Biochemist: The target is a SnoaL-like protein from Allonocardiopsis opalescens: MMSEFNEAAVHTAVRGWYAALDRHDDVGAVLPYVVDEGFEMHMPEGVFYGRTGFLEWYERVVNTFFDEEHTVERVDVSFLGEETAKVAVRVNWQARVWEPPEPVSSWLGFDARQTWTVVWQDDSVRVRRYVIEGLEAMPGSAPL

The starting nanobody, numbered sequentially, is: EVQLVESGGGLVQAGGSLRLSCVASGITIGKTMLAWYRQPPGNERDWVATIFYRLITYADSVKGRFTVSRDNAKNTLYLQMNSLEPEDTATYYCWDKNREIWGQGTLVTVSS

A model of the two together, with the target as the first chain:
Amino acid sequence: MMSEFNEAAVHTAVRGWYAALDRHDDVGAVLPYVVDEGFEMHMPEGVFYGRTGFLEWYERVVNTFFDEEHTVERVDVSFLGEETAKVAVRVNWQARVWEPPEPVSSWLGFDARQTWTVVWQDDSVRVRRYVIEGLEAMPGSAPL
Amino acid sequence: EVQLVESGGGLVQAGGSLRLSCVASGITIGKTMLAWYRQPPGNERDWVATIFYRLITYADSVKGRFTVSRDNAKNTLYLQMNSLEPEDTATYYCWDKNREIWGQGTLVTVSS
Repeated sequence: MMSEFNEAAVHTAVRGWYAALDRHDDVGAVLPYVVDEGFEMHMPEGVFYGRTGFLEWYERVVNTFFDEEHTVERVDVSFLGEETAKVAVRVNWQARVWEPPEPVSSWLGFDARQTWTVVWQDDSVRVRRYVIEGLEAMPGSAPL
Repeated sequence: EVQLVESGGGLVQAGGSLRLSCVASGITIGKTMLAWYRQPPGNERDWVATIFYRLITYADSVKGRFTVSRDNAKNTLYLQMNSLEPEDTATYYCWDKNREIWGQGTLVTVSS
């Protein structure tokens, strides 16, 4: 099968990324979605740089949130050249958190607006820049 | 009404340690996203660390030297600062991200 840098490849990478996050896949299975050099990730809890920053972020997320579910609602791809694209993502994120000694967990539900910069690297789409632009709480969500 | 009150700042030699406290009222400290920021003299406030439930994250400049912790019974957030450098000199603030409420700050001065 021939790989090409096109809109379909970007959509596949976006869906694969969120599916891997929802499964809490081993970090070795998630790393192929990010660039080798120059990665940055702008999250509500901070900014993470490079592969080391990504590894730290992923470990903290999988140990904090459970029952995660991302539902991709919109993906708009704007190509900036032969090997780079900007991607506007609208995704619903739901998860649970728990603080002992509470008798039950708390539900988090948010509609997220994200902007990605992706590149074509090693015949695959890889994220270079990942930015949460906004989070809108669903009715009934616990606060962030 | 939510209040955040920092304490524990002071003068310390380079290489030394300090522990800052942020006592909260009007919120449950274990259920909200809180952050430490610092403002070096004449500069903007810089993010230092964030805590939300068990998610604790640090700015690269402080990783390995600073540790965030909390005591839920005392509704208090801590910042343990080790291996302090003159560049760590700043007023340190506790911040409630959700409500956008700042504490009054506590000054840390690191002498060379």

Structural biologist: Every structure and outcome here is a computed prediction, with nothing measured experimentally.

Biochemist: What does K97F do in the binder's CDR3?

Structural biologist: Predicted affinity increases. The lysine lies against the target's P44; phenylalanine keeps that contact and also reaches L144. An aromatic ring probably suits these nonpolar neighbours better than a charged chain. This candidate becomes the template for further changes.

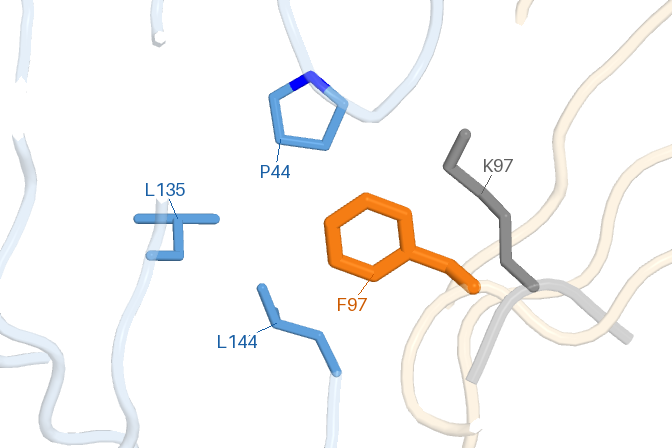
K97F beside the target's P44, L135 and L144, with the old side chain gray, the new one orange and target residues blue. In every panel, a dashed line is a polar contact in that particular model; only those that persist from model to model count as bonds in the text.

Biochemist: And F52Y, in CDR2?

Structural biologist: It is predicted to boost binding, so it stays. The ring still meets the target's F65 and L144, leaves L108, and gains a hydrogen bond to the P143 backbone. That bond plausibly outweighs the losses, including one between framework N72 and the target's E99.

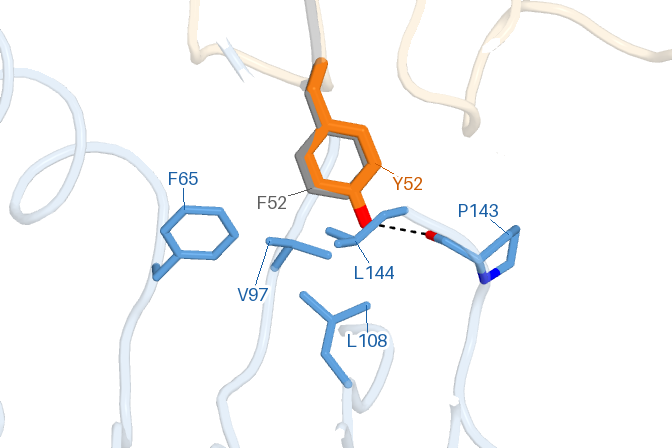
F52Y with the target's F65, V97, L108, P143 and L144.

Biochemist: Suppose Y52F reverses that, alongside I56Y in the same loop?

Structural biologist: Predicted binding is about the same, and the template stands. Position 52 trades the bond to the target's P143 for contact with L108 again, while 56 keeps its backbone hydrogen bond to R60. The changes might offset each other, but the contacts don't show how.

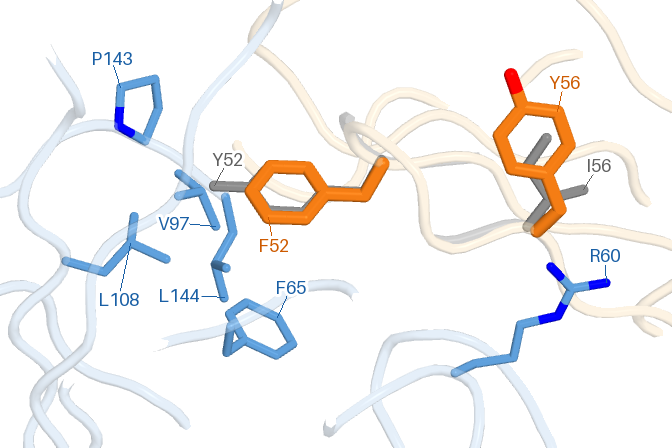
Y52F and I56Y with target residues including R60, F65, L108 and P143.

Biochemist: What about T57V with Y58I, further along CDR2?

Structural biologist: The predicted effect is positive, and both carry forward. Valine gives up threonine's hydrogen bond to the target's E45 backbone, but rests against E45 as well as F48, whose ring may prefer a nonpolar partner. Position 58 has no lasting contact either way, and the binder's N72 regains its bond to E99. Neither change can take sole credit.

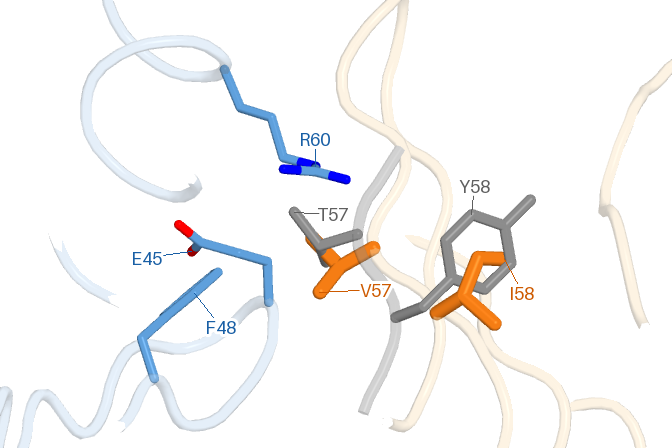
T57V and Y58I with the target's E45, F48 and R60.

Biochemist: How does T50N fare, also in CDR2?

Structural biologist: Predicted affinity decreases sharply, so threonine stays. Both residues touch the target's E45 and hydrogen-bond to its backbone, so the direct contacts don't explain it. Elsewhere, the binder's T32 and M33 lose contacts with the target's L144, and W47 with G46. Perhaps the longer amide nudges the surfaces apart.

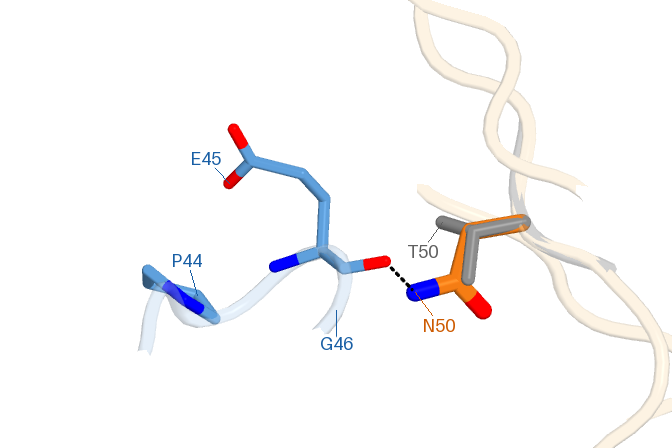
T50N beside the target's P44, E45 and G46.

Biochemist: What happens with L55I in CDR2 and F97S in CDR3?

Structural biologist: Predicted binding is far weaker, with no reliable placement of the nanobody, and both are dropped. In the template, L55 lies against the target's E45, T64 and F65, and F97 against P44. Isoleucine branches earlier and serine removes the ring; either could spoil the fit.

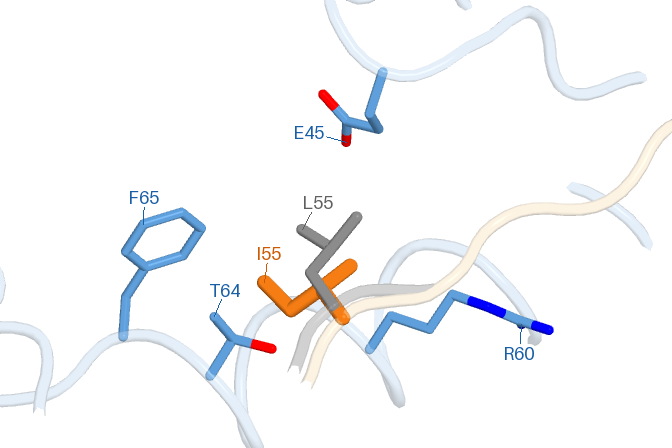
L55I overlaid on the template's pose, near the target's E45, R60, T64 and F65.

Biochemist: And M33L in CDR1 with N98S in CDR3?

Structural biologist: Predicted affinity increases, making this the template. Leucine retains methionine's contacts with the target's P44 and E45 and the backbone bond to L144, though it no longer nestles against L144. Position 98 swaps contact with P143 for a hydrogen bond to the L144 backbone, possibly securing the target's tail. In CDR2, R54 gains contact with the target's N63 and T64, while L55 moves from F65 to R60. The two changes' contributions can't be separated.

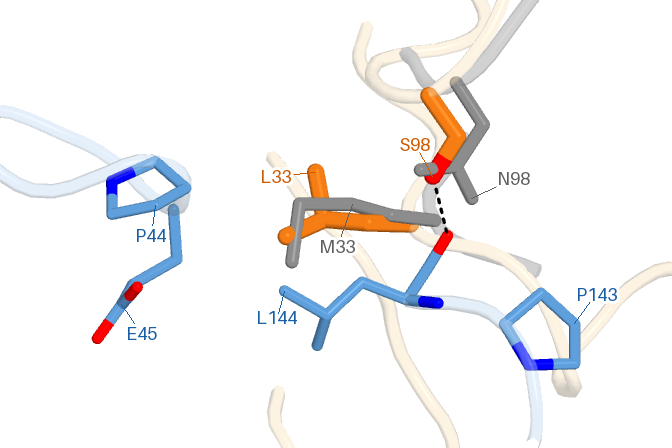
M33L and N98S with the target's P44, E45, P143 and L144.

Biochemist: What comes of Y53A with V57Q, both in CDR2?

Structural biologist: The predicted effect is strongly negative, leaving no trustworthy complex, so neither is kept. Y53 spans the target's V97, W98 and E99, which alanine is presumably too small to do. Glutamine puts a longer, polar chain where valine meets the target's F48. Either or both may be responsible.

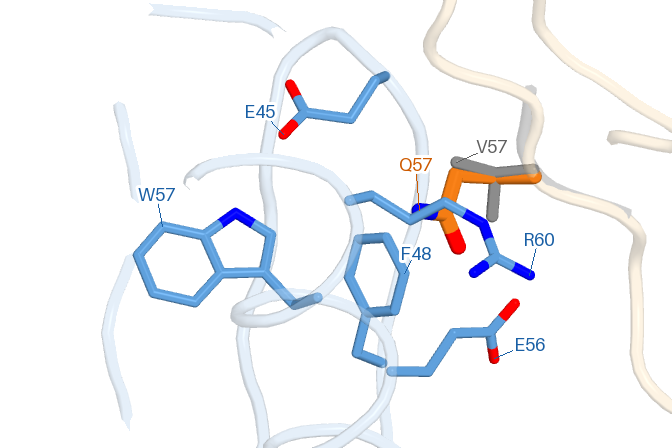
V57Q overlaid on the template's pose, near target residues including E45, F48 and R60.

Biochemist: What does G30R do in CDR1?

Structural biologist: It is predicted to diminish binding, and glycine remains. Glycine has no stable contact, whereas arginine touches the target's E99 and forms a salt bridge with E102. However, the binder's K31 loses E99 and L33 loses E45. Arginine may compete with K31, or the loop may need glycine's flexibility.

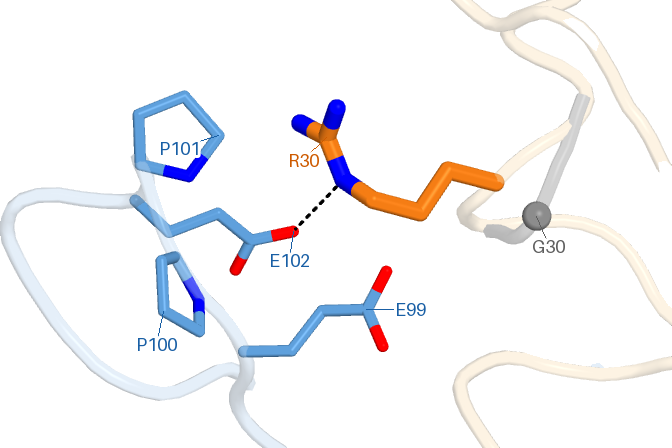
G30R beside the target's E99, P100, P101 and E102.

Biochemist: And T28D, earlier in that loop?

Structural biologist: Predicted binding is weaker, so it is set aside. Neither residue makes lasting contact with the target, yet K31 and L33 lose the same partners again. The effect may be indirect, through loop shape or added negative charge facing an acidic region.

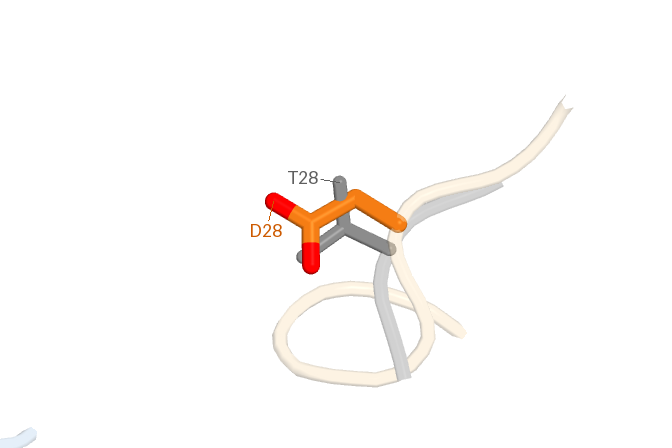
T28D, with no target residue close enough to draw.

Biochemist: How about K31S in CDR1 with Y52N in CDR2?

Structural biologist: Predicted affinity decreases greatly, with no dependable binding position, and the template holds. Serine cannot reproduce lysine's salt bridge to the target's E102, and asparagine lacks the ring that meets F65 and L144. The candidate doesn't tell us which matters more.

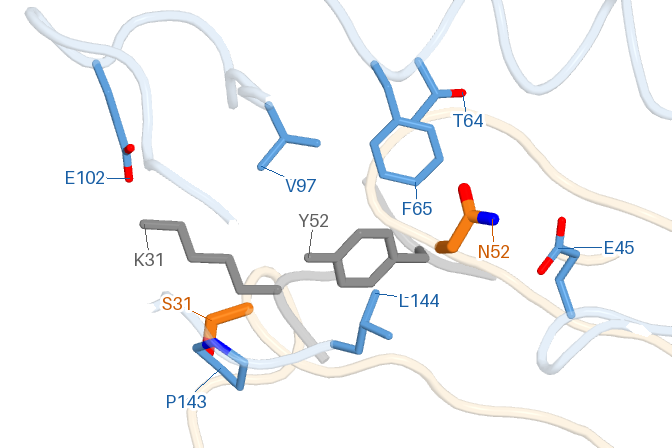
K31S and Y52N overlaid on the template's pose, near target residues including F65, E102, P143 and L144.

Biochemist: What if T32V in CDR1 accompanies F97S?

Structural biologist: The pair is predicted to diminish binding severely, yielding no convincing complex, and is discarded. The template's T32 touches the target's P143, and F97 now covers P44, L135 and L144. Both candidates containing F97S lose their footing, which casts suspicion on removing the ring, though neither isolates it.

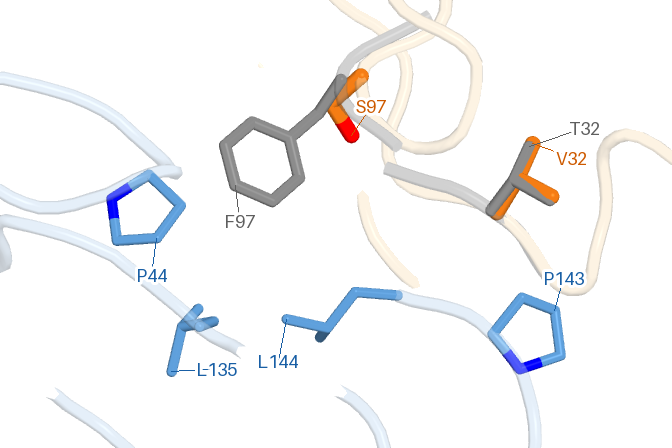
T32V and F97S overlaid on the template's pose, near the target's P44, L135, P143 and L144.

Biochemist: What about I56K in CDR2?

Structural biologist: Predicted affinity is essentially unchanged, so isoleucine stays. Lysine keeps the hydrogen bond to the target's R60, as tyrosine does. That bond comes from the binder's backbone, which probably explains the tolerance.

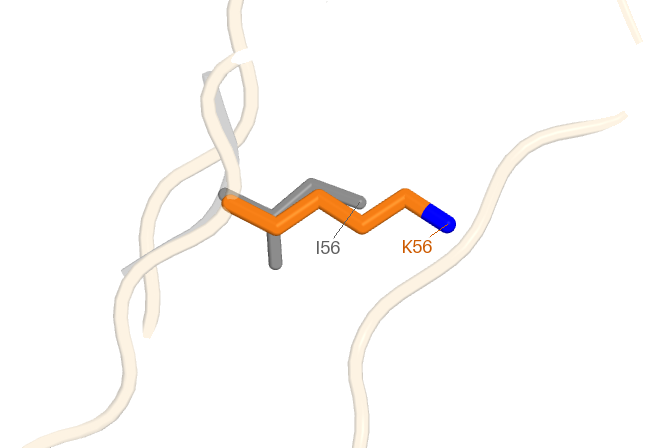
I56K, with no target residue near enough to draw.

Biochemist: And T32S in CDR1?

Structural biologist: The predicted effect is negative, and threonine is retained. Serine loses the target's P143 and only grazes L144, while the binder's K31, L33 and R54 each shed a contact. Threonine's methyl group likely helps seat the loop against the proline.

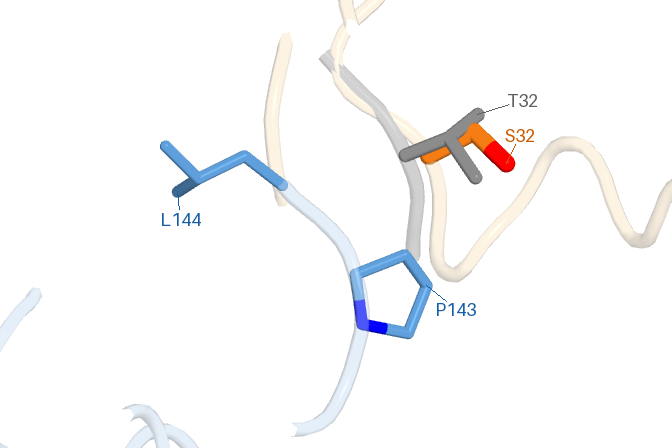
T32S beside the target's P143 and L144.

Biochemist: What do Y53V and I58L do in CDR2?

Structural biologist: Predicted binding is much weaker, and neither carries forward. Valine still touches the target's V97 and E99 but misses W98, and the binder's R54 shifts from N63 and T64 to P100. Position 58 still has no lasting contact, so losing the ring is the likelier cause, though unproven.

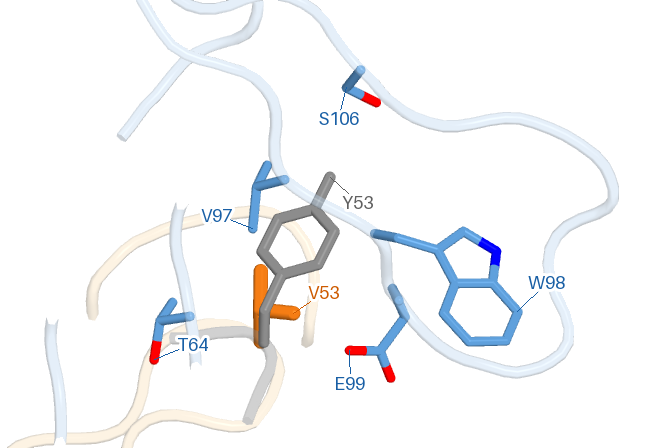
Y53V with target residues including V97, W98 and E99.

Biochemist: Which design comes out best overall?

Structural biologist: The one carrying M33L, F52Y, T57V, Y58I, K97F and N98S. Its predicted binding is far stronger than the starting design's, and its interface is modelled with confidence.

Its sequence is: EVQLVESGGGLVQAGGSLRLSCVASGITIGKTLLAWYRQPPGNERDWVATIYYRLIVIADSVKGRFTVSRDNAKNTLYLQMNSLEPEDTATYYCWDFSREIWGQGTLVTVSS

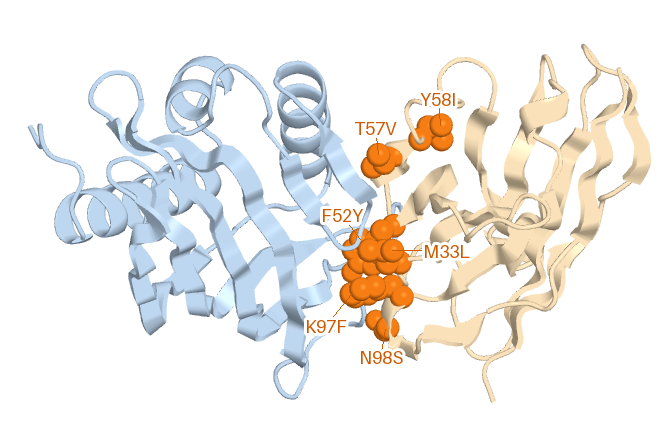
The final complex, with the target pale blue, the binder pale orange and side chains differing from the start as orange spheres.

Biochemist: So what does this target want from a binder?

Structural biologist: The predictions favor aromatic rings on its nonpolar patches: the binder's F97 against P44, L135 and L144, Y52 against F65 and L144, and Y53 along V97 to E99. They also favor hydrogen bonds to the target's backbone, from T50 to E45, Y52 to P143, and L33 and S98 to L144. Threonine fits at binder positions 32 and 50, nonpolar side chains at 33, 55 and 57, and lysine at 31, facing the target's E102. Position 56 appears permissive.

They argue against asparagine at 50, serine at 32 and, less certainly because those changes come paired, shrinking the rings. Adding charge at 28 or 30 is also disfavored, even when it makes a new salt bridge.